Tuning a minibinder against pullulan synthetase

The starting design is a 67-residue minibinder that lays two helices against pullulan synthetase from Mycosphaerellales, on a site made mostly of loops.

Target sequence, possibly one domain: MPSFYQTTAILSLLSTLLPSPIAAAPTPAPLTNFLLITTTSPNPCTNTSALPNVSATSLFDPLDQTPFLLRLIGPGYDSLPRFNLSSSNANASLTTLTEGPEGFGEYVYTSIPPTQGAELTFLPPGAGKAVGGNGTLGLRGGFLLTVDGVAEGWAVCAGPEGEQVIAWKNSTTGCVDTYIQAVAKAPY

Starting binder: SKERLKMTQEFYEMDYAIFERVMAKYIKMDANGELSDEQRAKVLEWRDEQISILRKMMAIIEALEAE

Modelled complex:
Amino acid sequence: MPSFYQTTAILSLLSTLLPSPIAAAPTPAPLTNFLLITTTSPNPCTNTSALPNVSATSLFDPLDQTPFLLRLIGPGYDSLPRFNLSSSNANASLTTLTEGPEGFGEYVYTSIPPTQGAELTFLPPGAGKAVGGNGTLGLRGGFLLTVDGVAEGWAVCAGPEGEQVIAWKNSTTGCVDTYIQAVAKAPY
Amino acid sequence: SKERLKMTQEFYEMDYAIFERVMAKYIKMDANGELSDEQRAKVLEWRDEQISILRKMMAIIEALEAE
Repeated sequence: MPSFYQTTAILSLLSTLLPSPIAAAPTPAPLTNFLLITTTSPNPCTNTSALPNVSATSLFDPLDQTPFLLRLIGPGYDSLPRFNLSSSNANASLTTLTEGPEGFGEYVYTSIPPTQGAELTFLPPGAGKAVGGNGTLGLRGGFLLTVDGVAEGWAVCAGPEGEQVIAWKNSTTGCVDTYIQAVAKAPY
Repeated sequence: SKERLKMTQEFYEMDYAIFERVMAKYIKMDANGELSDEQRAKVLEWRDEQISILRKMMAIIEALEAE
């Protein structure tokens, strides 16, 4: 049945009327070296001047850099922390370059797979694989931070220093739900 | 905008409180002989960076209040 192999040809003739899912859009290049912001919207933001950035750092303690948490920061910083999504582990994770555990050198810190209720935590190289969840980080649509494809579940909670920190699926009183987006340029 | 002003004021207050507490910690540690010369230099560098950030936040707040 040559028509059996020509079902593709019939679909090709119809493709002048309907876009093919395969040809509809190229896979976007992965965003690299990106900033993180928090927002109430899962849609791409183009006017972000009042949205806080997210930092994976204990910059509030220059000599005690472990463990790192993601925290919100406001305007006034000359250099904002940048992240990459790394798939070199079994679970994709965020990485960031910053000072080592005692505040010296440069190290690549890597996120621990998210655990329900817990703050998202980063460890320096050689700290061993801490016990964590099984969640795999991703960027849905190339920008929206997810755990196993789900973008709903991030929250901003009070951190141990009184800062605002990012947690996964934490509904404790005082936590506020958020989306997290990867952006190429600073919002302010 | 009013949202950016409020956000910047809230971050200023939070960062200032954290700065004071972290400095108090390291001033006490230094008084107890618990910091090396390199650690002390790092803390002082961090102090200067935080002061610069706080001053920039205040400049942003003042500019937004003048609008």

Helix 1 runs from target P52 and P75, past the L72–I73 strand, to E161 and D61. Helix 2 returns across target L63, L59 and Y77. All structures and outcomes here are computed, not measured.

Each trial is compared with the template, the best design so far. Mutated residues belong to the binder, and the residues they contact belong to the target.

1. Problem: Helix 1's M14 rests against target E163. What does M14R do? Solution: The design is superior by the score and becomes the template. R14 keeps that contact and hydrogen-bonds to Q164 and the L72 backbone. Its long, positive side chain probably suits this acidic patch, offering donors that methionine lacks.

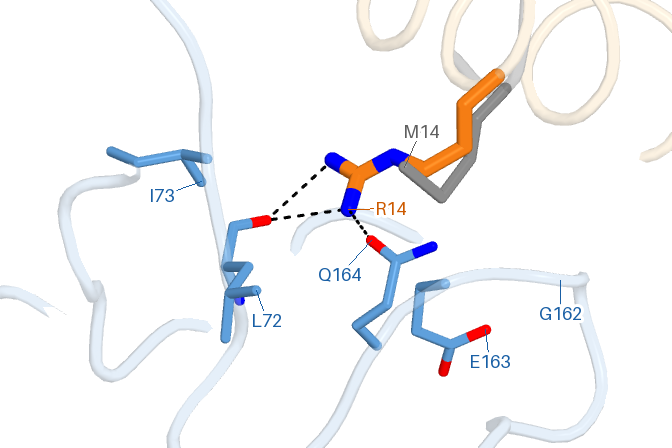
M14R beside target L72, E163 and Q164, with the old side chain gray, the new one orange and target residues blue. These views use one predicted model apiece and draw its polar contacts as dashes; the text goes by what most predictions agree on, which may be fewer bonds.

2. Problem: E49, on helix 2, touches target E102. How does the charge reversal E49K fare? Solution: It is far inferior by the score and is dropped. K49 reaches F104 and the G103 backbone, but binder R14 and W46 lose their backbone hydrogen bonds. Those losses may outweigh the gains.

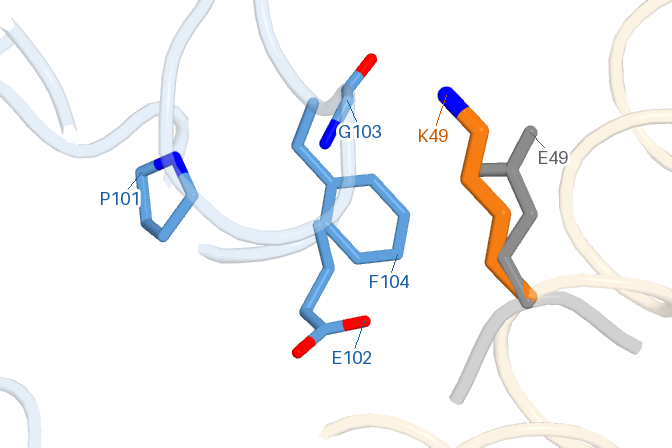
E49K near target E102, G103 and F104.

3. Problem: V22 only grazes target F60 and P62, while E45 grazes E102. What follows from V22F with E45R? Solution: The score rates the pair superior, and both enter the template. F22 lies against F60, D61 and E161, and R45 hydrogen-bonds to the P101 backbone. Filling a gap and removing a negative charge near E102 could each help.

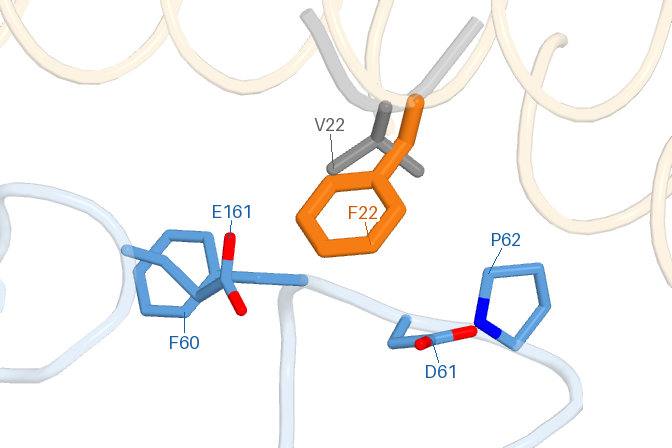
V22F among target F60, D61, P62 and E161.

4. Problem: F22 contacts target F60, D61 and E161, and helix 2's I53 contacts G76 and Y77. How does F22V with I53Y compare? Solution: Being inferior by the score, it is set aside. Y53 adds contacts with I73 and G74, including a backbone hydrogen bond, but V22 retains only D61. Losing the ring at 22 may be the cost, though neither mutation is isolated.

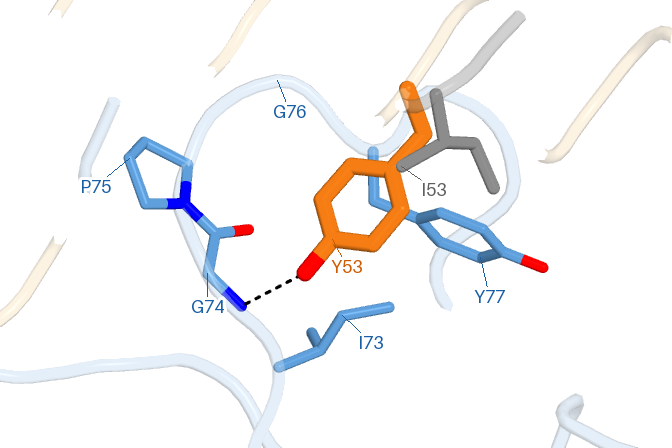
I53Y beside target I73, G74, G76 and Y77.

5. Problem: Helix 1's F11 nestles among target P52, L72, I73 and G74, while helix 2's Q50 brushes L59. What about F11I with Q50W? Solution: The result is far inferior by the score, so the template stands. W50 engages L59, F60 and Y77, yet I11 touches only I73. The smaller side chain plausibly underfills the pocket, although W50 could share the blame.

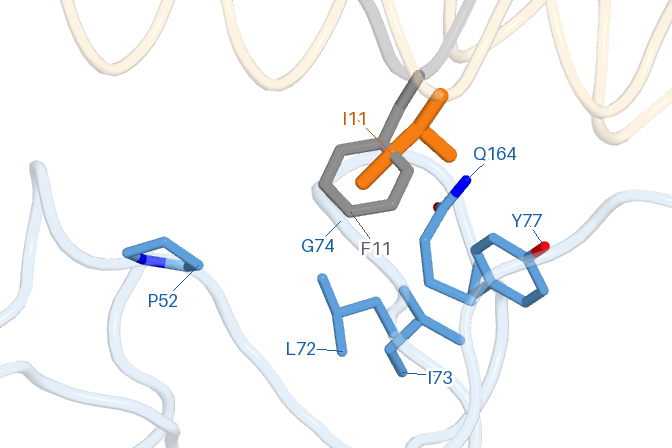
F11I near target P52, L72, I73 and G74.

6. Problem: F11 occupies that pocket, D15 skims target F60 and Y77, and F22 meets F60, D61 and E161. What do F11Y, D15N and F22Y do together? Solution: By the score they are inferior, and none is kept. Y11 hydrogen-bonds to N53 and Q164, N15 to Y77, and Y22 to E161. However, Y11 loses P52 and L72, and Y22 loses F60, suggesting a poor trade of nonpolar packing for polar contacts.

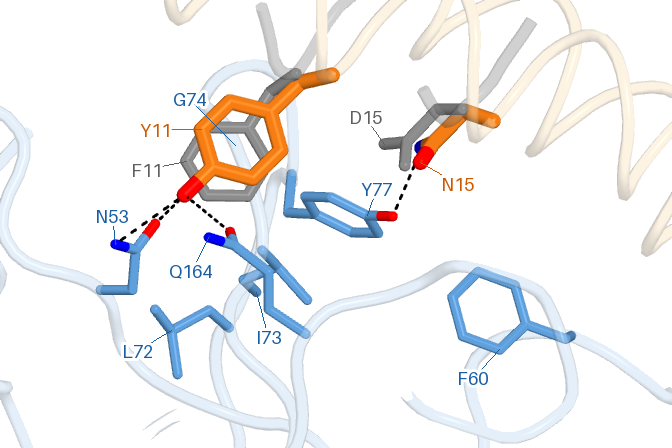
F11Y and D15N near target N53, L72, Y77 and Q164.

7. Problem: In the present template, Y16, A41 and E49 have no lasting target contacts. What comes of Y16K, A41E and E49K? Solution: This combination is superior by the score, and all three carry forward. K16 and E41 stay clear of the target, while K49 touches L59 and forms a salt bridge with E99. That pairing may help, but E49K alone fared badly in trial 2, so its value seems to depend on the surrounding sequence.

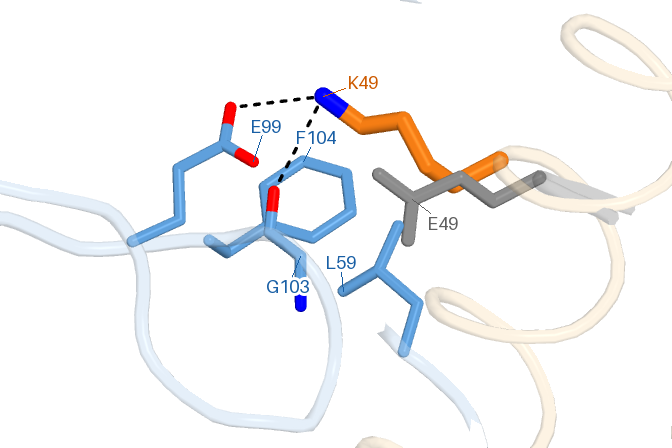
E49K near target L59, E99, G103 and F104.

8. Problem: F11 touches target P52 and the L72–G74 stretch. How does the larger ring of F11W fare? Solution: The score finds it far inferior, and F11 stays. W11 gains P75 but loses P52, and binder R4 and M7 both leave target A50. The bulk may nudge the start of helix 1 away.

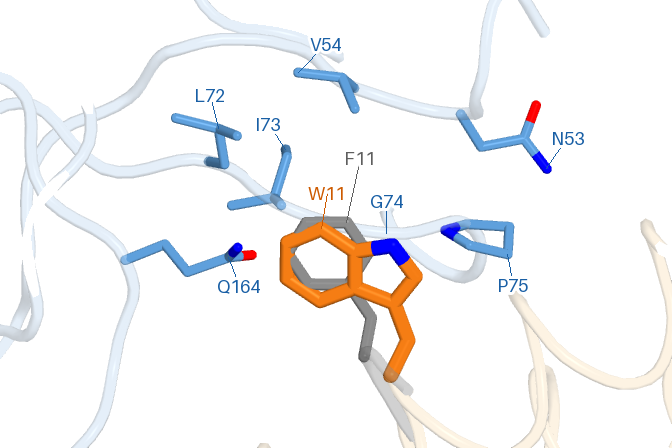
F11W beside target L72, I73, G74 and P75.

9. Problem: What happens when F11I alone replaces the ring between target P52 and L72–G74? Solution: It too is far inferior by the score and is discarded. The binder shifts position, and I11 reaches only G74. A short, branched side chain apparently cannot replace the flat ring, which could also account for trial 5.

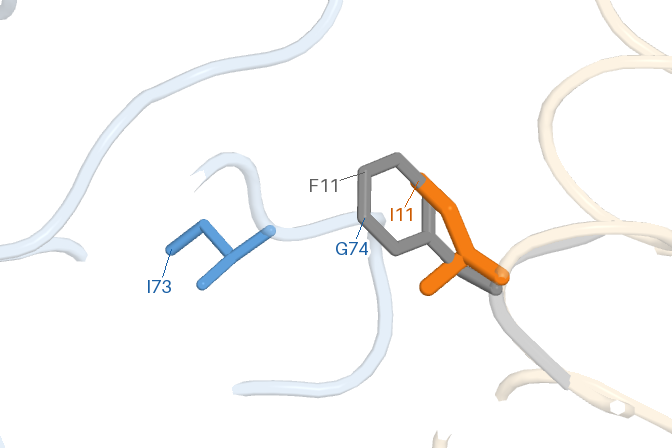
F11I near target I73 and G74, with the old binder laid onto the new pose.

10. Problem: R21 pairs with target E161 and bonds to its backbone, while K56 touches G76 and pairs with D78. What do R21K and K56F change? Solution: The design is about level by the score, leaving the template unchanged. K21 keeps the salt bridge without the backbone bond, and F56 exchanges its bridge for packing against Y77 and Y188. Gains and losses may cancel.

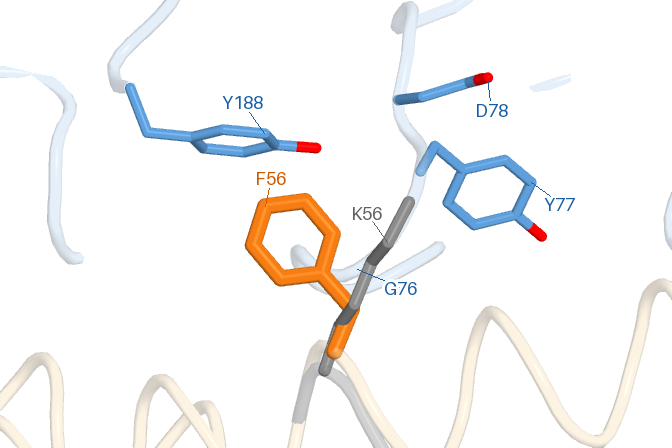
K56F beside target G76, Y77, D78 and Y188.

11. Problem: What does R21G do where helix 1 holds target E161 by a salt bridge and a hydrogen bond? Solution: An inferior score rules it out. G21 makes no lasting contact. The lost charge pair is a likely cause, and glycine may also loosen the helix.

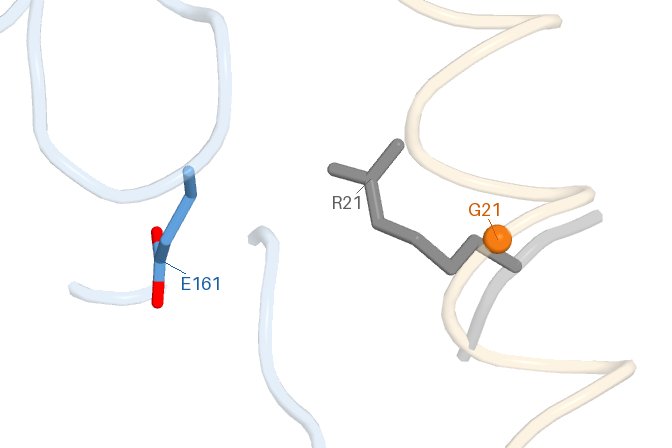
R21G opposite target E161.

12. Problem: On helix 2, K42 lies against target L63 and E102, and I53 against G76 and Y77. How do K42I and I53A fare? Solution: The pair is inferior by the score and is not adopted. I42 adds P62 but removes a positive charge beside E102, while A53 loses G76. Either could be responsible.

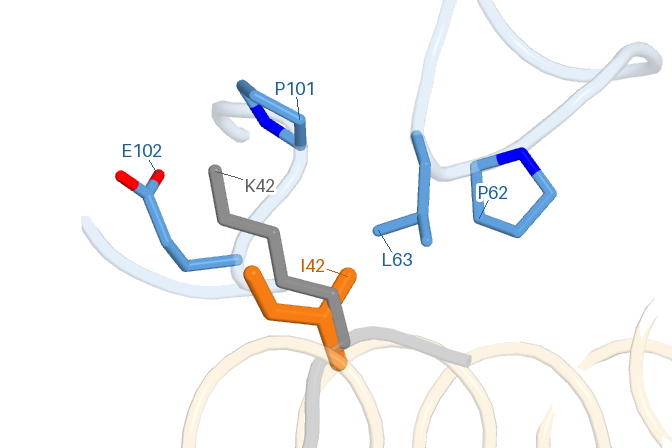
K42I among target P62, L63 and E102.

13. Problem: What does F11H do in the pocket lined by target P52, L72, I73 and G74? Solution: By the score it is far inferior, and the template holds. H11 retains L72–G74 but misses P52, and binder R14 loses its bond to L72. The smaller, more polar ring probably suits this nonpolar pocket poorly.

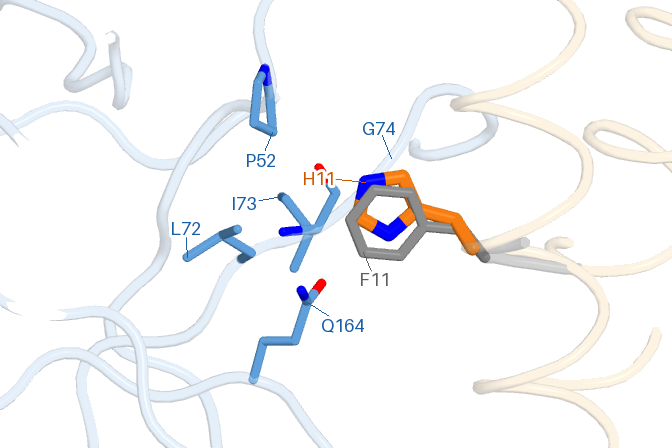
F11H among target P52, L72, I73 and G74.

14. Problem: F22 contacts target F60, D61 and E161, while W46 touches L59, P62 and E102 and bonds to the L59 backbone. What about F22L with W46K? Solution: The design proves inferior by the score, so both rings remain. L22 loses D61, and K46 gives up L59 while gaining F60 and a salt bridge with E99. The new charge pair seemingly cannot offset the lost aromatic surface.

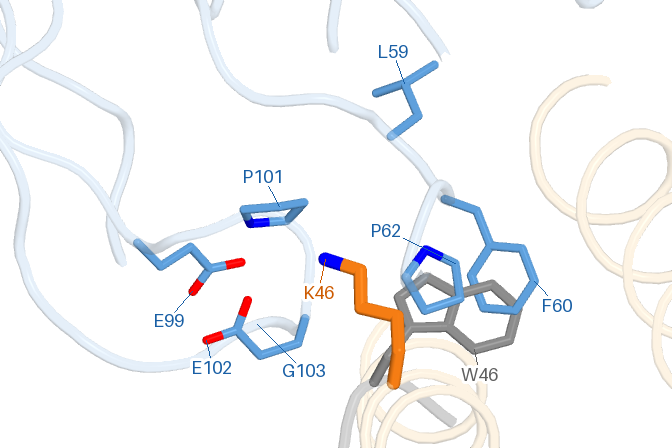
W46K near target L59, F60, P62 and E99.

15. Problem: R21 holds target E161, and W46 sits against L59, P62 and E102. What results from R21N with W46N? Solution: The score places it as inferior, and neither is retained. N46 bonds to the L59 and P101 backbones but loses E102, and N21 has no lasting contact. The missing salt bridge fits trial 11, though the smaller side chain at 46 may also matter.

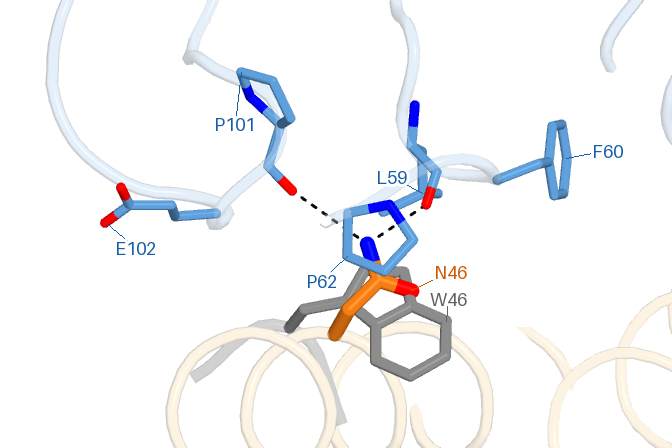
W46N near target L59, P62, P101 and E102.

The best design is the template from trial 7, carrying M14R, Y16K, V22F, A41E, E45R and E49K. It is far superior to the start by the score, with a confidently predicted interface.

Final binder: SKERLKMTQEFYERDKAIFERFMAKYIKMDANGELSDEQREKVLRWRDKQISILRKMMAIIEALEAE

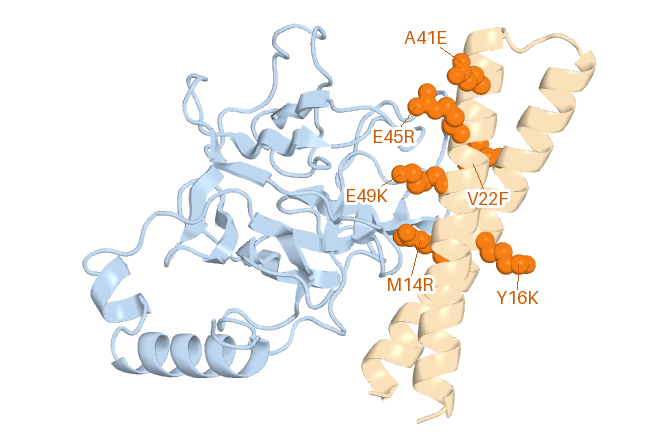
The final complex, with the target pale blue, the binder pale orange and side chains that differ from the start as orange spheres.

The predictions favor phenylalanine at binder position 11, against target P52 and L72–G74. Every replacement tried loses P52, and isoleucine, tryptophan and histidine are each far inferior on their own. On less direct evidence, they also favor F22 against target F60, W46 against L59 and P62, and I53 against G76 and Y77.

Around this core, the acidic target appears to prefer long, positive side chains: binder R14 near E163 and Q164, and arginine or perhaps lysine at 21 for E161. Binder K42, R45 and K49 face the target's E99–F104 loop, although their separate benefits are unproven and K49 seems to depend on context. The predictions advise against resizing the ring at 11, dropping the charge at 21, or giving up close nonpolar packing for extra polar contacts.